Scientist: What is the target, and where does the binder sit?

Colleague: It is Protein UXT homolog, and a 67-residue minibinder lies across a site made of helices, strands and loops. All structures and binding changes here are computed, and none has been checked by measurement.

Scientist: The target sequence is: MNPEEVQEKIKQYENFIEDRLKNDLKEIELILKTKVEKHKDWEEVKEMTKLLRTFKEKNRDMAVKVDIGNGFMVQGEISDYERNYIQIGLGYMLEMDCDEADKYSDIRMKLLQKEIAHFRKLAVDIKVHIKLTLLAMSELQGTMIQPLKVN

The starting binder is: MSKGEIEKVRLSKRELRILLNILRQNALARSGSPAGRKAINEFFDGAFKILAQNPDDTVPVELEPKN

Co-folded model of the target and the binder:
Amino acid sequence: MNPEEVQEKIKQYENFIEDRLKNDLKEIELILKTKVEKHKDWEEVKEMTKLLRTFKEKNRDMAVKVDIGNGFMVQGEISDYERNYIQIGLGYMLEMDCDEADKYSDIRMKLLQKEIAHFRKLAVDIKVHIKLTLLAMSELQGTMIQPLKVN
Amino acid sequence: MSKGEIEKVRLSKRELRILLNILRQNALARSGSPAGRKAINEFFDGAFKILAQNPDDTVPVELEPKN
Repeated sequence: MNPEEVQEKIKQYENFIEDRLKNDLKEIELILKTKVEKHKDWEEVKEMTKLLRTFKEKNRDMAVKVDIGNGFMVQGEISDYERNYIQIGLGYMLEMDCDEADKYSDIRMKLLQKEIAHFRKLAVDIKVHIKLTLLAMSELQGTMIQPLKVN
Repeated sequence: MSKGEIEKVRLSKRELRILLNILRQNALARSGSPAGRKAINEFFDGAFKILAQNPDDTVPVELEPKN
């Protein structure tokens, strides 16, 4: 392979990394970020059901008072323990009781865990592909940099 | 005459954000006007910002039975 062919091949590898592999990786990382955030949202739903069960066991409406920081006081009440409005996506809310919300959150988290594992594997595969392409470029550049020392 | 006792429960910042959302939804359900709902949302948006800046990992919450 002559030096001009090596340089053209190296440029092809650079374009493949920049235009395809890195863009694919960015898309997968955005998907992962979204799914991890959704998983955290469902974890919060599950924690909410635990909190509401402690209040429901008292079988009474509860007044709440809390200093959330710097002396900023929030007051309110918790009633209607049988109505929990759960965001399910696209701006829709689903009304559930505590037991339904707990069960549904477990199902949603299991599904999200499987999806996250899948996309993490895809991200690793792309990162490996990028590294292998960079090694191939380095090898080609090495053959070009070591010319015959002839006068 | 027995009164409900004030109970204190420590909540994480994450749990407290959930509690604030419950309180917001209850307040919104009682509002009869778009201006009232806007004011409620502005209040709780401010509360969420203050909570995010709170350095403590857990915050005590006072609970008192009504009725």

Is Ile50→Trp/Glu64→Gly a gain-of-affinity change? The binder's Ile50, in its second helix, rests against target Ile68, Gly69 and Phe72, while its Glu64 pairs backbones with target Ala63.

Colleague: No, it reduces predicted affinity, so the start remains the running best. The mutant cannot be placed reliably. Tryptophan may crowd the patch, or glycine may loosen the strand.

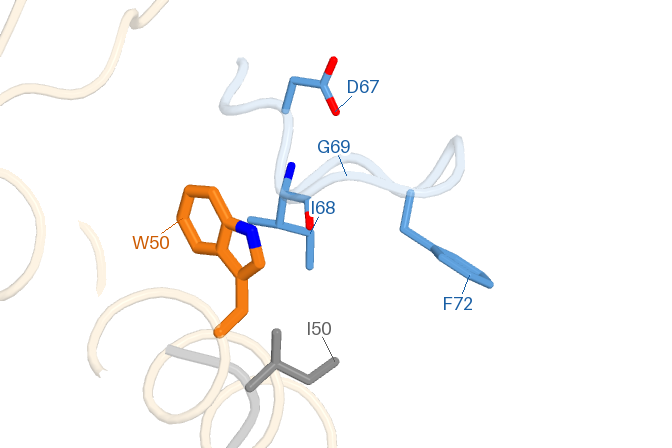
Ile50→Trp near target Ile68, Gly69 and Phe72, with the old side chain gray, the new one orange and target residues blue. Only one of the repeated predictions is pictured each time, with dashes for its possible hydrogen bonds; the text counts only contacts that most of the models share.

Scientist: Ala29, in the binder's first helix, has no lasting target contact. Is the Ala29→Arg mutant a poorer binder than the running best?

Colleague: No, it is predicted to bind better, and it is carried forward. The arginine hydrogen-bonds to target Asn84 and the backbones of Ser79, Asp80 and Arg83, and leans on target Tyr85. Its length probably reaches polar groups that alanine cannot.

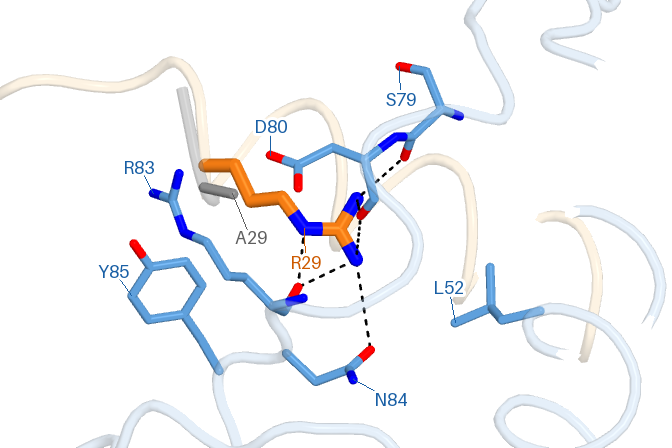
Ala29→Arg near target Ser79, Asp80, Arg83, Asn84 and Tyr85, with the old binder overlaid on the new pose.

Scientist: Would Leu23→Phe/Phe43→Glu be considered affinity-maturing? Binder Leu23 touches target Val64, Gly76 and Glu77, and binder Phe43 lies by target Phe72 and Val74.

Colleague: No, it sharply erodes predicted affinity. Phe23 keeps its neighbours and adds target Val74, but Glu43 holds no contact. Putting a charge beside a hydrophobic patch is a likely cost, though neither mutation is isolated.

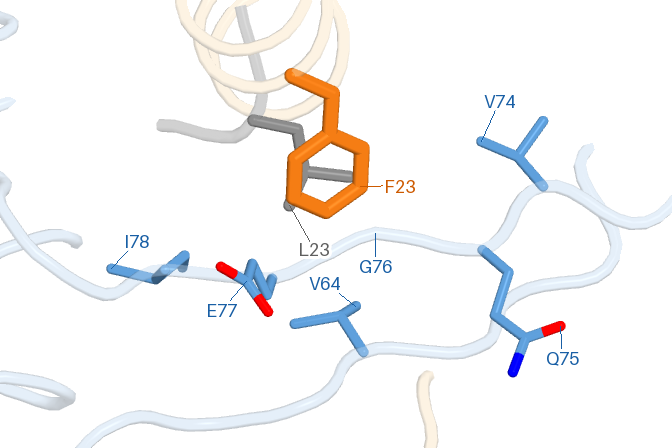
Leu23→Phe among target Val64, Val74, Gly76 and Glu77.

Scientist: Binder Arg17 forms a salt bridge with target Glu44, close to target Lys40. Will Arg17→Gln let the binder engage more strongly?

Colleague: No, less strongly in the prediction. Gln17 finds no steady partner, and the binder's Ile18 and Ile22 lose some packing on the target helix. The positive charge seems to help seat this stretch.

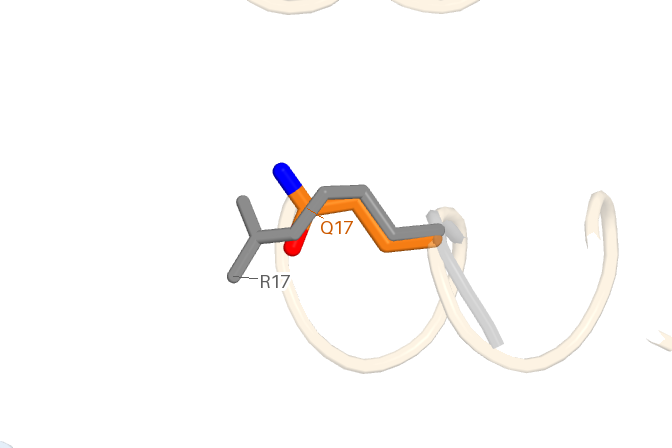
Arg17→Gln, with the old binder overlaid on the new pose.

Scientist: Asn41, in the binder's second helix, only grazes target Gln87. Is Asn41→Trp a gain-of-affinity substitution?

Colleague: Yes, predicted affinity improves, making this the running best. Trp41 lies against target Gln87 and Met93, and binder Phe44 picks up target Val74. The broad ring probably buries surface that asparagine leaves open.

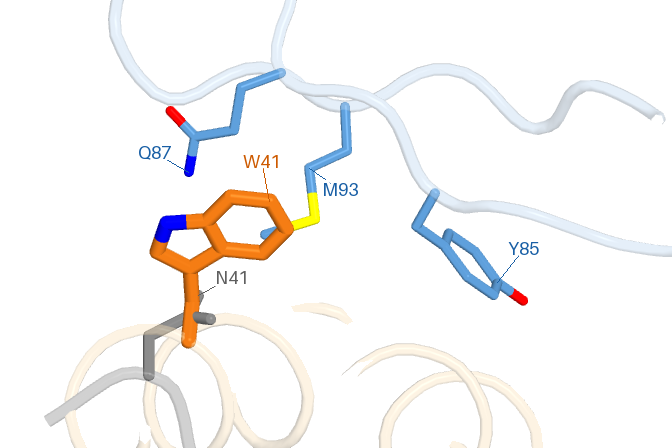
Asn41→Trp beside target Tyr85, Gln87 and Met93.

Scientist: Is Asn26→Asp/Arg30→Tyr a poorer binder than that? Binder Asn26 touches target Glu77 and hydrogen-bonds to target Ser79, while binder Arg30 has a salt bridge to the same glutamate.

Colleague: No, it is modelled as a better binder, and both mutations stay. Asp26 fits against target Gly76 and Glu77, bonding to the latter's backbone, while Tyr30 has no stable contact. Binder Leu23 also gains target Val74. The helix may sit better, but neither mutation can take the credit alone.

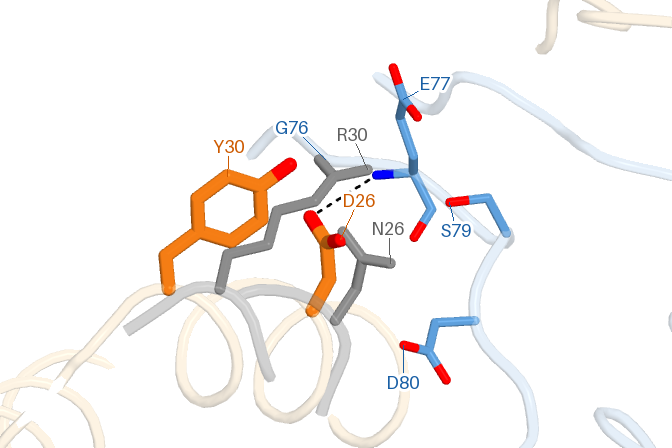
Asn26→Asp/Arg30→Tyr near target Gly76, Glu77, Ser79 and Asp80.

Scientist: Would Leu16→Trp/Asn67→Lys mature affinity? Binder Leu16 now just brushes target Val66, and the binder's terminal Asn67 hydrogen-bonds to the backbones of target Asn59 and Asp61.

Colleague: No, computed affinity falls steeply. Trp16 reaches target Val66 and Ile68, but Lys67 lets go of the loop. The lost hydrogen bonds, the added bulk or both could be responsible.

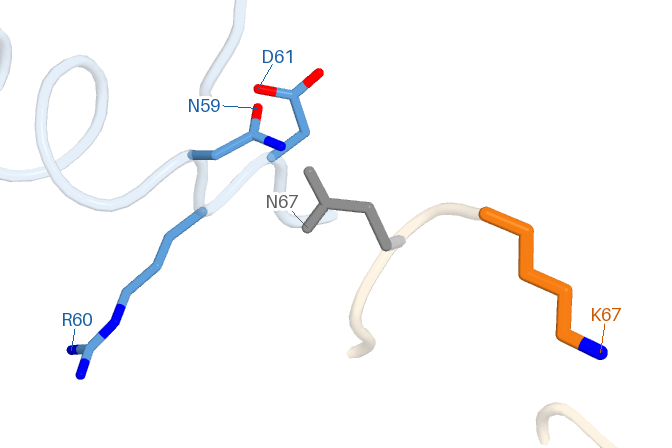
Asn67→Lys beside target Asn59, Arg60 and Asp61.

Scientist: Val59, in the binder's second strand, skims target Val66 and Asp67. Will Val59→Met make the binder engage more strongly?

Colleague: No, it is expected to engage far less strongly. Met59 makes only glancing contact with target Asp67 and Ile68, and binder Ile50 loses target Gly69. These small shifts do not explain so large a drop.

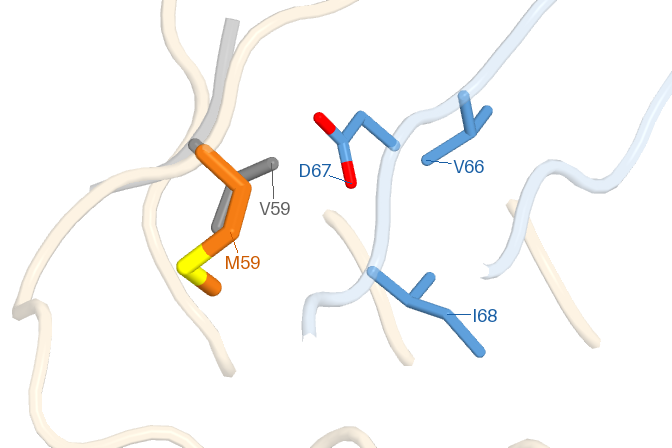
Val59→Met near target Val66, Asp67 and Ile68.

Scientist: Does Arg37→Val/Pro65→Asp bring a gain in affinity? Binder Arg37 lies on target Tyr85 and Met93, and binder Pro65 on target Met62.

Colleague: No, it reduces predicted affinity. Val37 keeps only target Met93, while Asp65 retains target Met62 and adds a salt bridge to target Arg60. That bridge may not repay the loss of arginine's reach or proline's rigidity.

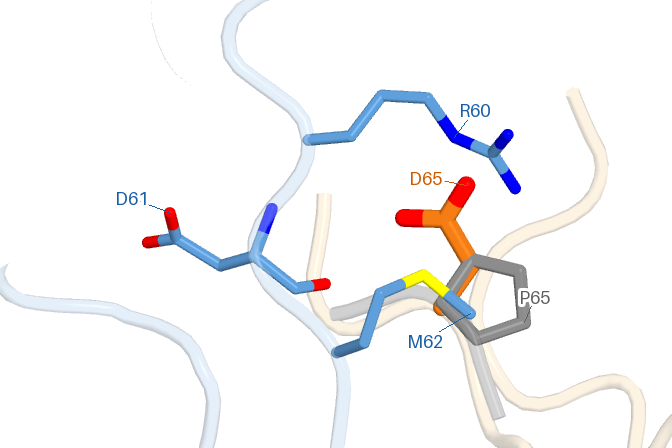
Pro65→Asp beside target Arg60, Asp61 and Met62.

Scientist: Is Leu20→Lys/Asp26→Glu a poorer binder than the running best? Binder Leu20 nestles against target Ile68 and Val74, and binder Asp26 against target Gly76 and Glu77.

Colleague: Yes, a much poorer one by prediction. Lys20 leaves its hydrophobic partners. Glu26 keeps the backbone hydrogen bond but brings its charge close to that of target Glu77. Lost packing and repulsion may both contribute.

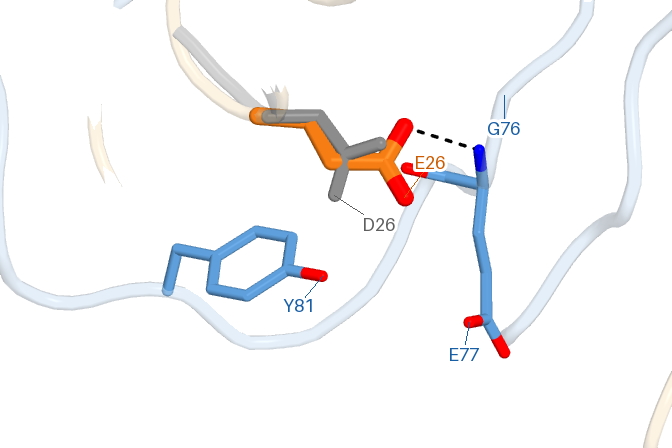
Asp26→Glu near target Gly76, Glu77 and Tyr81.

Scientist: Binder Glu62 pairs backbones with target Lys65 and also rests against it. Would Glu62→Arg count as affinity-maturing?

Colleague: No, it erodes modelled affinity severely. The backbone bond survives, but the packing goes, as does the salt bridge from binder Arg17 to target Asp41. An acidic side chain plausibly suits the neighbouring lysine better than another positive one.

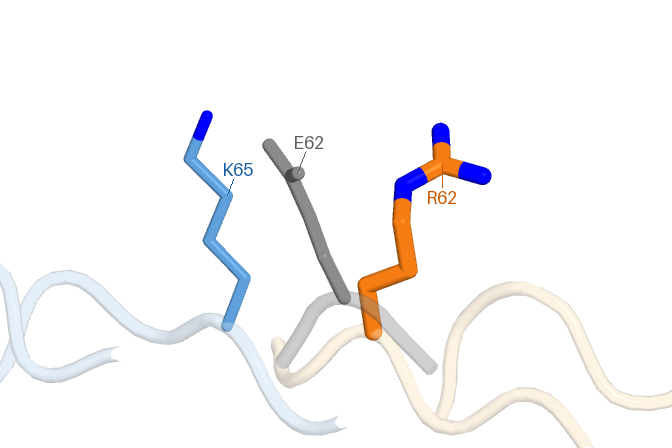
Glu62→Arg beside target Lys65.

Scientist: Binder Asn21 sits against target Met48. Will Asn21→Lys let the binder engage more strongly?

Colleague: No, far less strongly, according to the prediction. Lys21 trades that contact for a salt bridge with target Glu44, while the binder's Leu28 and Arg37 both lose target Tyr85. The new pairing may come at the expense of packing further along.

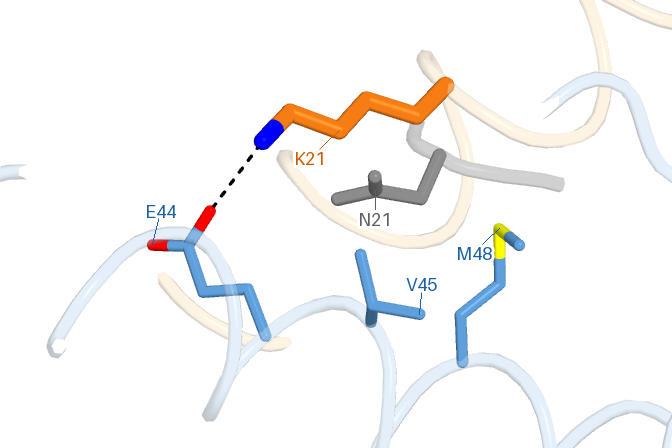
Asn21→Lys near target Glu44, Val45 and Met48.

Scientist: Is Asn67→Ser a gain-of-affinity substitution? It replaces the binder residue that bonds to the backbones of target Asn59 and Asp61.

Colleague: No, computed affinity drops. Ser67 has no persistent contact, probably because serine lacks the reach and the amide group to bridge that loop. Lysine loses the same bonds, so length alone seems insufficient.

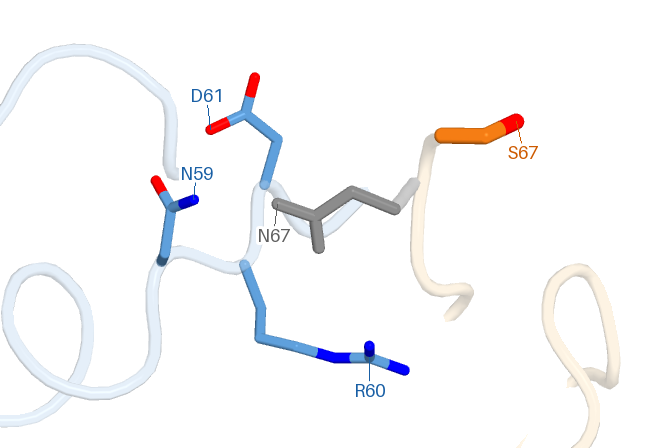
Asn67→Ser beside target Asn59, Arg60 and Asp61.

Scientist: Binder Asp26 touches target Gly76 and bonds to the backbone of target Glu77. Is the Asp26→Gln mutant a poorer binder than the running best?

Colleague: Yes, it is predicted to be far poorer. Gln26 shifts to target Ile78, Ser79 and Asp80, and binder Leu23 loses target Val74. Despite making new hydrogen bonds, the longer side chain may disturb the helix's close fit.

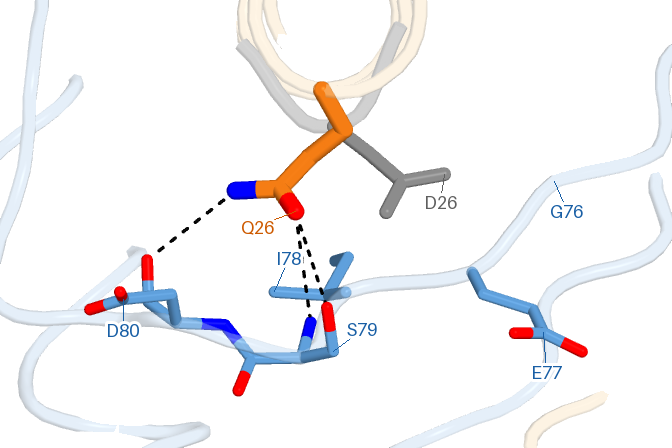
Asp26→Gln among target Gly76, Glu77, Ile78, Ser79 and Asp80.

Scientist: Would Asp26→Tyr, at that same spot against target Gly76 and Glu77, be an affinity-maturing change?

Colleague: No, it greatly erodes predicted affinity. No trustworthy bound arrangement emerges, so there are no contacts to interpret. The ring may simply be too large so near the target's backbone.

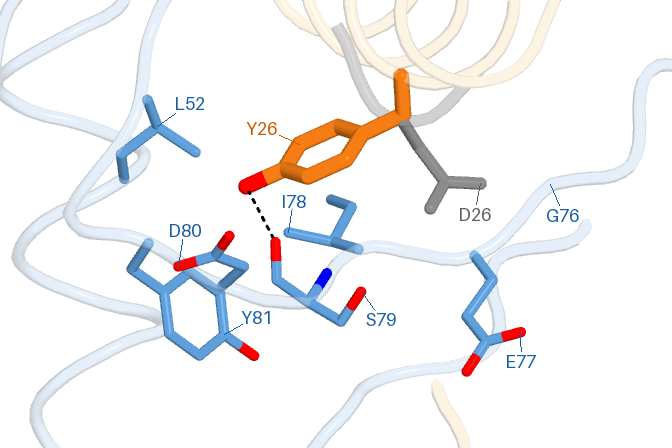
Asp26→Tyr near target Leu52 and the stretch from Gly76 to Tyr81.

Scientist: Will Asp26→Gln/Pro60→Lys let the binder engage more strongly? Binder Asp26 holds the backbone of target Glu77, while binder Pro60 hardly meets target Val66.

Colleague: No, it is expected to engage less strongly. Gln26 again moves toward target Ile78, Ser79 and Asp80, and Lys60 only skirts target Lys65, Val66 and Asp67. The loss is smaller than with Asp26→Gln alone, so lysine may compensate in part, though no firm contact shows how.

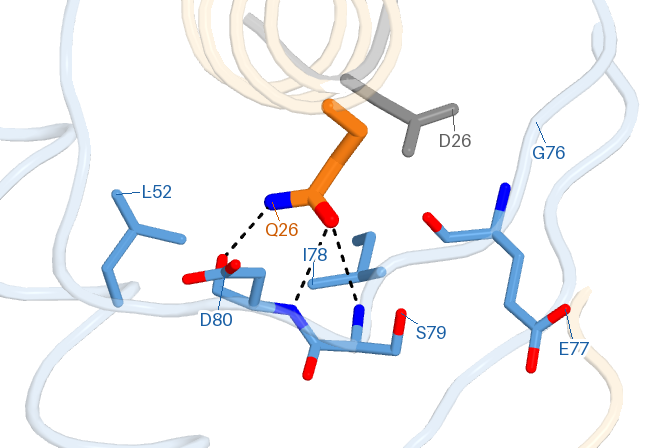
Asp26→Gln in the double mutant, near target Leu52 and the stretch from Gly76 to Asp80.

Scientist: Which design comes out best overall?

Colleague: The one carrying Asn26→Asp/Ala29→Arg/Arg30→Tyr/Asn41→Trp. It is predicted to bind far better than the start, with a confidently modelled interface.

Its sequence is: MSKGEIEKVRLSKRELRILLNILRQDALRYSGSPAGRKAIWEFFDGAFKILAQNPDDTVPVELEPKN

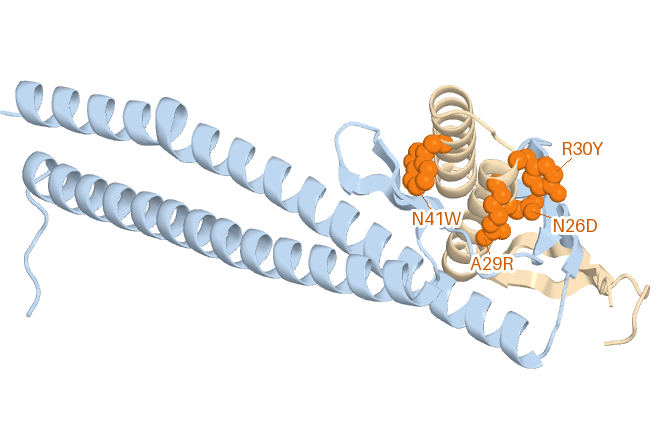
The whole final complex, with the target pale blue, the binder pale orange and the side chains that differ from the start as orange spheres.

Scientist: So what does this target want from a binder?

Colleague: The predictions favor a hydrophobic centre. The binder's Ile18 and Ile22 cover the target helix around Met48, while binder Leu20, Leu23, Phe43, Phe44 and Ile50 cover the target strands bearing Val64, Ile68, Phe72 and Val74. Alongside, binder residues 62, 64 and 66 pair backbones with target Lys65, Ala63 and Asp61, with glutamate preferred at binder position 62 and asparagine at 67.

Around that centre, they favor an arginine at binder position 17 for the acidic target helix, another at 29 to reach the backbone around target Asp80, and a large aromatic at 41 over target Gln87 and Met93. Binder position 26 does best with a short polar side chain, aspartate here, although its gain is seen only together with Tyr30.

They disfavor longer side chains at binder position 26, lysine at 21 and methionine at 59. Charges at binder positions 20 and 43 also look costly, though that evidence comes from double mutants. An added salt bridge or hydrogen bond is no guarantee of better predicted binding, especially when existing packing is lost with it.